The target is stage III sporulation protein AH from Paraclostridium, or possibly one domain of it. The site considered here consists mainly of strands and loops, with charged, aromatic and aliphatic side chains.

Target sequence: MFHIEIGNVEGRGYKEFIDLVTSLSDKFLLVERNDMRSSDNLINVLKKLESSLIEMKEQSEWPSAMLTESTAKVYYYKIDDNSKNVLKEEVDSLFSWEQPELPEDLCFINGDESWISTSSHEGYCDIISEDDYIIDSILRIEGVEKRFF

The starting design is a 91-residue minibinder with no reliably predicted placement on the target.

Starting sequence: MTEEELLEYASKIYKKYEKEAFEELKKKEGKDISKHELLKLASMKLQIQLFDDGFSEEEVKKLLKNVVDKFRKWGNSEEVLEVVVEYLKNN

A model of the two together, with the target as the first chain:
């Protein structure tokens, strides 16, 4: 089991990152916190993702965080051409997924396990994999830098 | 001790430190808790305890890795939620 932390990934590196991690994941999630405002842009992006929606759950936690006094809408999406296009075209960096302008905290899931957990406002992305080839492939992406753990 | 006994020992101590770390983060942040920071702080507390117990650097690295792997599943599952909920009920 390998665990690394990376910082923000931008531009071409971000698009390469999305292409790689979507090819290795069953689904992803995005979060709309009920204790924060949701802009018109956030609502519009959720609309663009609607055809890829598996389910929405009201939750007090997701892979990146837990709320002590409120809940969030956690949207689970299948990975298809629509959802991949939204992930690649609505933003140009990993940490741009931040409320109120966009849904929060992009996370990727394979099976029942989240293997990528992002906190945009805290500025971290955790990656867990049993395969060091996958870890090395991520670290070779332009602009990706490994942090300690 | 056997490796299984050591892992169980370290896991019990990690649960204690996870509860302590949760309370520290709650006092500082209040309304949301970073699972990333919870894991880092609890892992640091465990590491300090294991060195105080007399384990070597290599033993501590191995135990920490095995415990972190176990609790990462908890961080993405109902098991971690149960630990946090049980802690809140008792405090």
């Amino acid at each position: 089991m390998f665990h690394i932390e990376i910082g923000n990934v931008e531009g071409r590196g971000y698009k390469e990152f999305i292409d790689l991690v979507t090819s290795l994941s069953d689904k992803f999630l995005l979060v709309e916190r009920n204790d924060m405002r949701s802009s018109d842009n956030l609502i519009n992006v959720l609309k663009k993702l609607e055809s890829s929606l598996i389910e929405m759950k009201e939750q007090s936690e997701w892979p990146s965080a837990m709320l002590t006094e409120s809940t969030a809408k956690v949207y689970y999406y299948k990975i298809d051409d629509n959802s991949k296009n939204v992930l690649k075209e609505e933003v140009d960096s990993l940490f741009s997924w931040e409320q109120p302008e966009l849904p929060e905290d992009l996370c990727f899931i394979n099976g029942d396990e989240s293997w990528i957990s992002t906190s945009s406002h805290e500025g971290y992305c955790d990656i867990i994999s049993e395969d060091d080839y996958i870890i090395d492939s991520i670290l070779r992406i332009e602009g990706v830098e490994k942090r300690f753990f | 001790m056997t490796e299984e006994e050591l892992l169980e020992y370290a896991s019990k101590i990690y649960k204690k430190y996870e509860k302590e770390a949760f309370e520290e983060l709650k006092k500082k942040e209040g309304k949301d808790i970073s699972k990333h920071e919870l894991l880092k702080l609890a892992s640091m507390k465990l590491q300090i305890q294991l060195f105080d117990d007399g384990f070597s650097e290599e033993e501590v690295k191995k135990l920490l890795k095995n415990v972190v792997d176990k609790f990462r599943k908890w961080g993405n599952s109902e098991e971690v939620l149960e630990v946090v909920v049980e802690y809140l009920k008792n405090n």

All structures and binding outcomes are computer predictions, not measurements. Substitutions are in the binder, and each mutant is compared with the parent sequence, the best design up to that point.

## Mutant 1

K40R with D69E makes predicted binding stronger. The binder gains a defined pose, with R40 (helix 2) grazing target F149 and E69 (helix 3) grazing target M1. Such light contacts do not explain the gain. Both substitutions are carried forward.

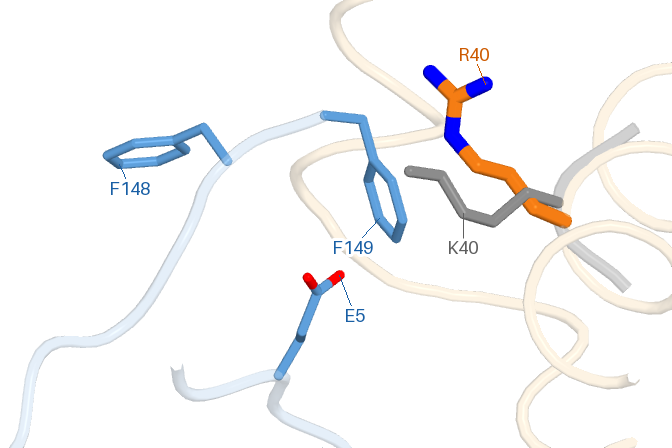
K40R near target E5, F148 and F149, with the old side chain gray, the new one orange and target residues blue. Only one of the repeated predictions is pictured each time, with dashes for its possible hydrogen bonds; a bond that most other predictions lack is treated as absent in the text.

## Mutant 2

Carrying R40L and R72N, the binder is predicted to bind less readily, and its placement becomes uncertain. In the parent, loop residue R72 forms a salt bridge with target E113. Neutral asparagine cannot replace this, although removing the charge of R40 may also matter.

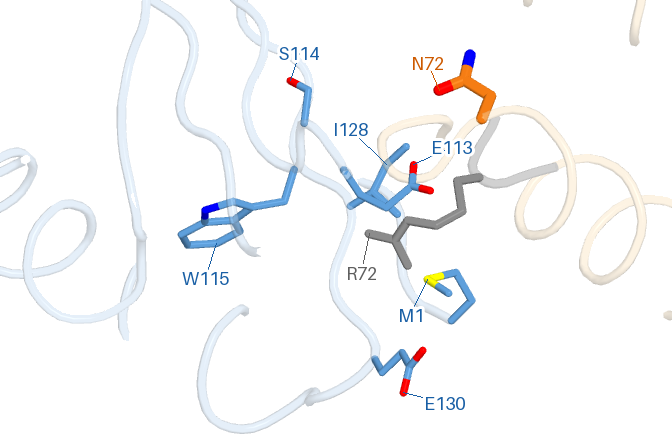
R72N laid onto the parent pose, near target E113, S114 and W115.

## Mutant 3

If H36L and K73F are applied, predicted binding goes down and no reliable pose remains. H36, in helix 2, hydrogen-bonds to target E5 and D126, which a leucine side chain cannot do. Loop residue K73 has no stable contact, making H36L the likelier cause.

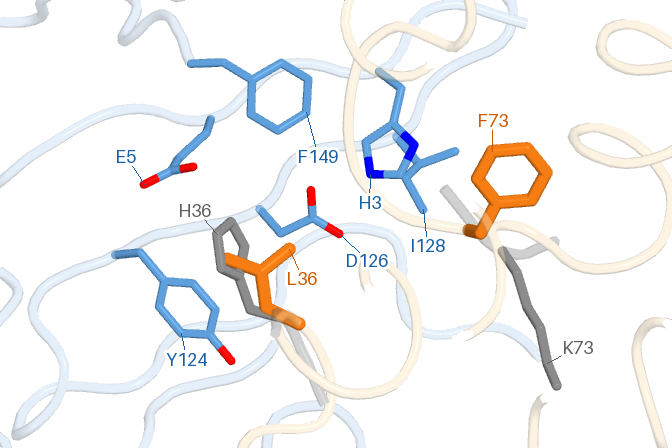
H36L and K73F near target E5, Y124, D126 and I128.

## Mutant 4

I33V with E37D is likely on par with the parent sequence. V33 keeps the binder strand's backbone hydrogen bond to target M66 but loses packing on target T68. D37, in helix 2, lies near the like-charged target E122. New packing by binder D32 and W74 may offset these costs. The parent is retained.

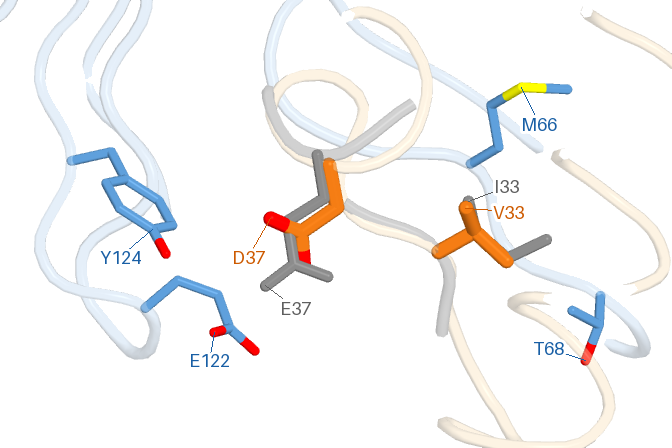
I33V and E37D near target M66, T68, E122 and Y124.

## Mutant 5

For the R72G and W74D mutant, predicted binding strength shrinks sharply, leaving no dependable pose. Glycine removes the salt bridge to target E113. Aspartate replaces a loop tryptophan that packs on target H3, D126 and I128, and its charge plausibly repels D126.

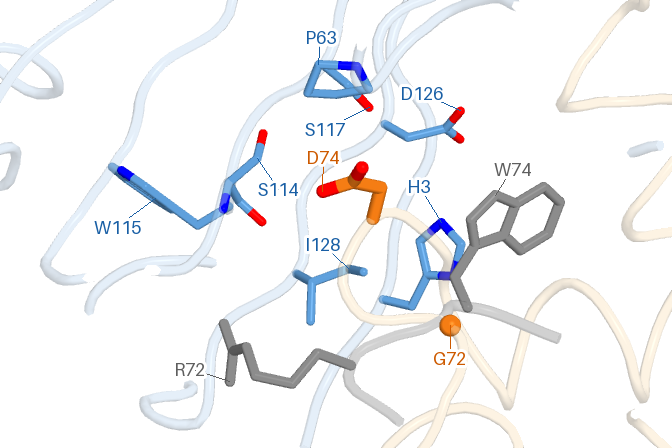
W74D and R72G laid onto the parent pose, near target H3, W115, D126 and I128.

## Mutant 6

L38G with W74Y makes predicted binding weaker, and the pose is unresolved. L38 only brushes target M66, but glycine could destabilize helix 2. Tyrosine keeps a smaller aromatic ring at position 74. This mutant cannot separate the two effects.

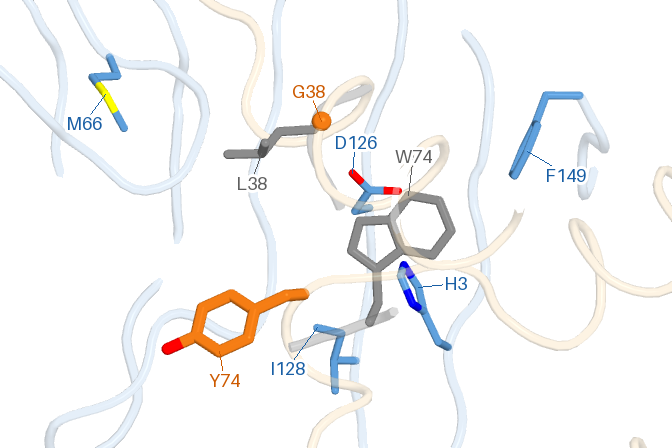
W74Y and L38G near target H3, M66, D126 and I128.

## Mutant 7

With K26R, the binder is expected to bind less readily and has no settled placement. K26, in helix 1, packs against target T68. The charge is conserved, so the bulkier guanidinium group may fit this spot poorly.

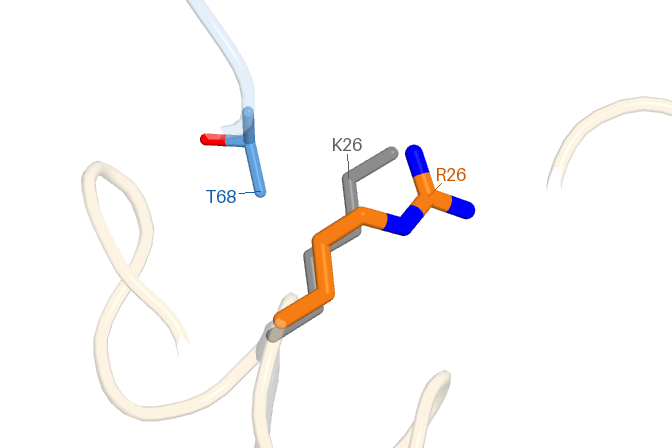
K26R beside target T68.

## Mutant 8

If S34N and L38A are applied, predicted binding falls steeply and the pose becomes unreliable. Strand residue S34 hydrogen-bonds to target Y124, a geometry that the longer asparagine may not reproduce. Shortening L38 again accompanies a loss, but neither substitution is isolated.

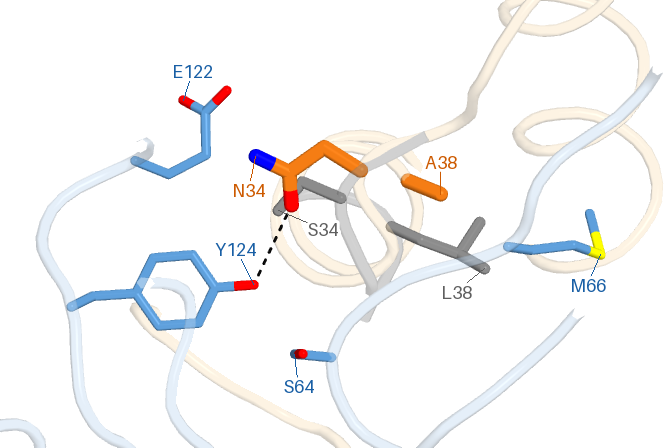
S34N and L38A near target S64, M66, E122 and Y124.

## Mutant 9

I33E with E69Y likely gives a much poorer binder than the parent, with no clear pose. I33 pairs with the backbone of target M66 and packs on target T68. Valine was tolerated here, so a branched nonpolar residue may support the strand better than glutamate. Y69 replaces a residue that only skims target M1.

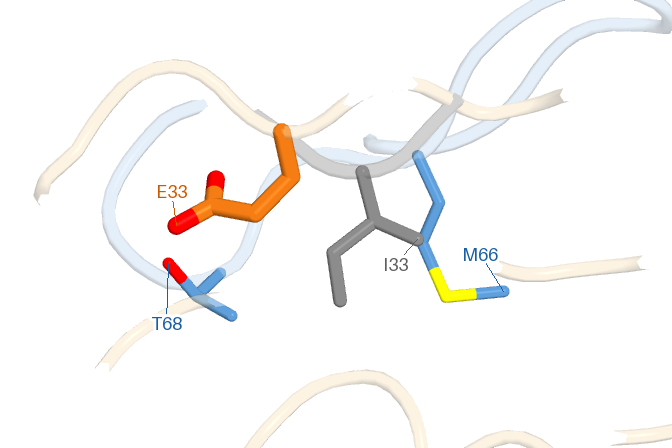
I33E beside target M66 and T68.

## Mutant 10

For the K35T and H36W mutant, modelled binding weakens and placement is uncertain. K35, in helix 2, lies along target residues 61–66, forming a salt bridge to E61 and a hydrogen bond to the W62 backbone. Threonine lacks that reach and charge, while tryptophan may be too large for the polar contacts of H36.

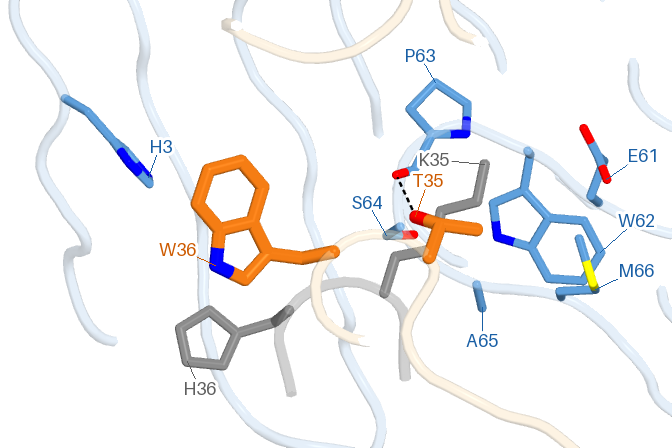
K35T and H36W near target H3 and the E61–M66 segment.

## Mutant 11

K31E with K35Y makes predicted binding far weaker, without a credible pose. Loop residue K31 bonds to target T68 through its backbone, which glutamate could in principle preserve. Losing the K35 salt bridge to target E61 is the more direct explanation, though the charge reversal at 31 may contribute.

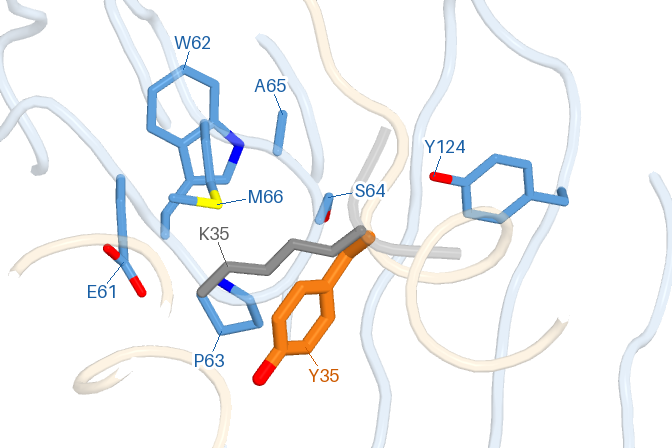
K35Y laid onto the parent pose, near target E61–M66 and Y124.

## Mutant 12

Carrying W74Y and G75I, the binder is predicted to bind more readily. Y74 still packs on target H3, D126 and I128, although the backbone hydrogen bond to H3 is lost. I75 makes no stable contact and may instead stiffen the loop. The loss in mutant 6 may therefore reflect L38G, unless I75 compensates for tyrosine. Both substitutions are kept.

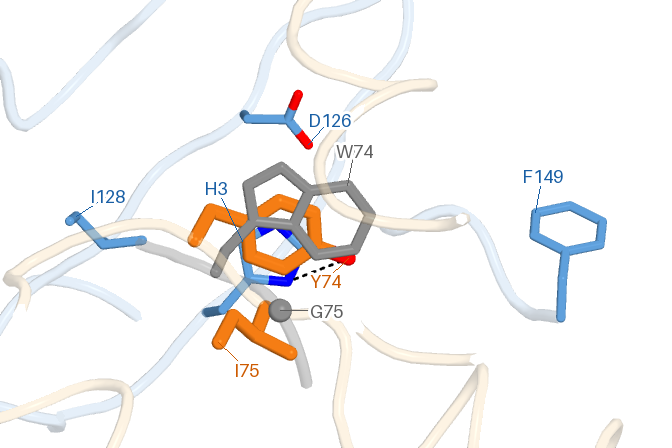
W74Y and G75I near target H3, D126, I128 and F149.

## Mutant 13

If D32R and E57Y are applied, predicted binding goes up. Strand residue 32 trades a salt bridge with target R33 for bridges with target E104, D105 and E122. It also hydrogen-bonds to target S119 and packs on A65 and L67. These gains plausibly outweigh the like charge of R33. Position 57, in helix 3, has no stable contact before or after. Both substitutions enter the parent.

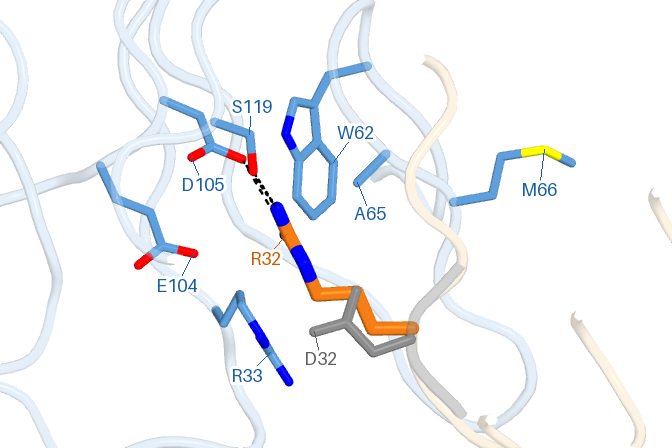
D32R near target R33, A65, E104, D105 and S119.

## Mutant 14

E79F likely gives a poorer binder than the parent. E79, in helix 4, forms a salt bridge with target K146 and packs on target F148 and F149. Phenylalanine retains only the F149 contact, suggesting that an added ring does not repay the lost interactions.

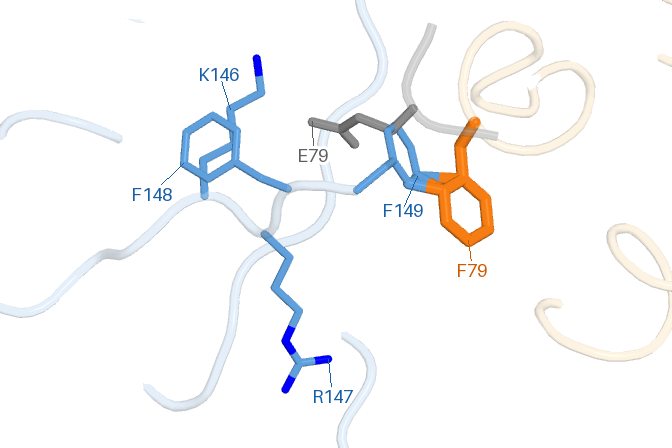
E79F near target K146, F148 and F149.

## Mutant 15

For the E37Y mutant, predicted binding strength persists about unchanged. In this parent, E37 hydrogen-bonds to and packs on target Y124, whereas tyrosine makes no lasting contact. Those interactions appear dispensable, and the parent is retained.

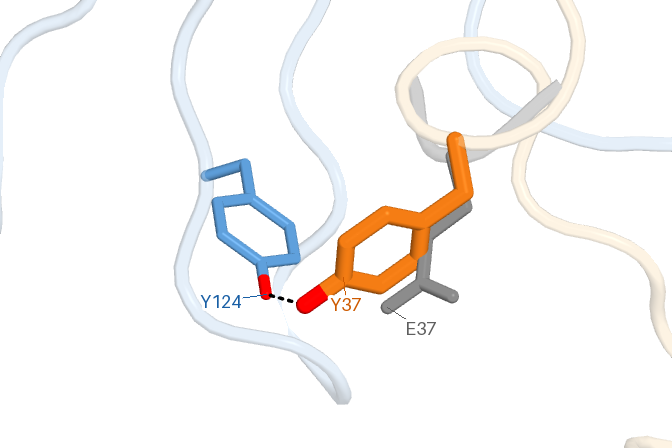
E37Y beside target Y124.

## Mutant 16

K73L makes predicted binding far stronger. Lysine grazes target I128, and leucine only lightly touches I128 and M1, so the effect is probably indirect, perhaps through a repositioned loop. Binder R40 gains a salt bridge to target D126, while binder E69 and R72 gain hydrogen bonds to the backbones of target M1 and S114, respectively. Some contacts lapse, including the bridge from binder R32 to target E104. The substitution is kept.

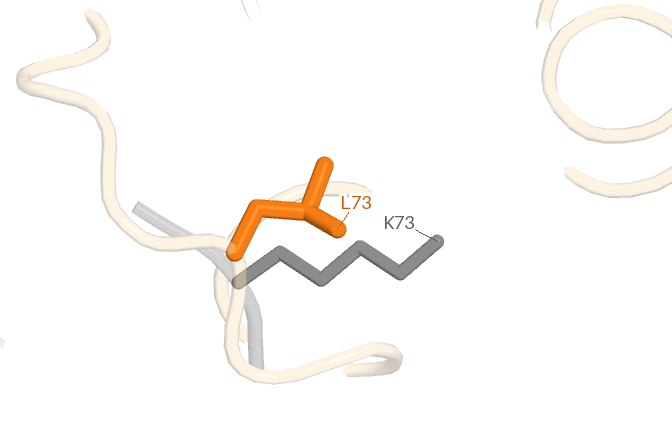
K73L, with no target residue close enough to be drawn.

## Final design and target preferences

Mutant 16 is the best design overall, with a well-defined modelled interface and far stronger predicted binding than the start. It carries D32R, K40R, E57Y, D69E, K73L, W74Y and G75I.

Final sequence: MTEEELLEYASKIYKKYEKEAFEELKKKEGKRISKHELLRLASMKLQIQLFDDGFSYEEVKKLLKNVVEKFRLYINSEEVLEVVVEYLKNN

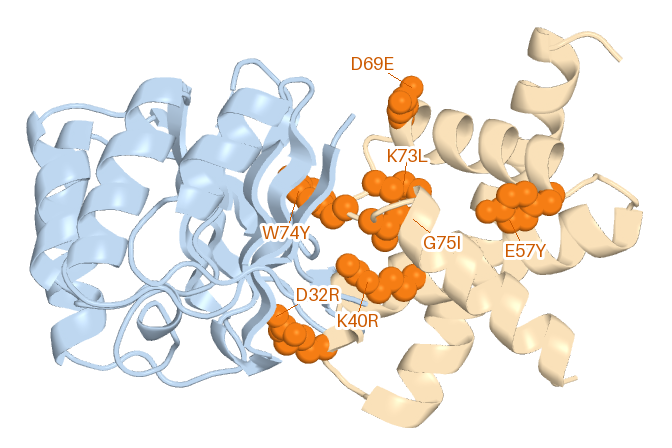
The final complex, with the target pale blue, the binder pale orange and side chains that differ from the start as orange spheres.

The predictions favor backbone pairing of binder residues 31–35 with target S64, M66 and T68, with a branched nonpolar residue at 33 and lysine at 26 packing on T68. Long, positive side chains suit the target's acidic groups: R32 meets D105 and E122, K35 meets E61, R40 meets D126, and R72 meets E113. Binder S34 and H36 supply hydrogen bonds to target E122 and D126.

The binder's loop favors leucine at 73 and an aromatic residue at 74, where tyrosine packs on target S114–S117, D126 and I128. Near target F149, glutamate at 79 is preferred to phenylalanine. Position 37 appears tolerant.

The predictions disfavor arginine at 26 and, on evidence from paired substitutions only, removing the charge at 35 or 72, replacing H36 with a hydrophobic residue, shortening L38, or placing an acidic residue at 33 or 74.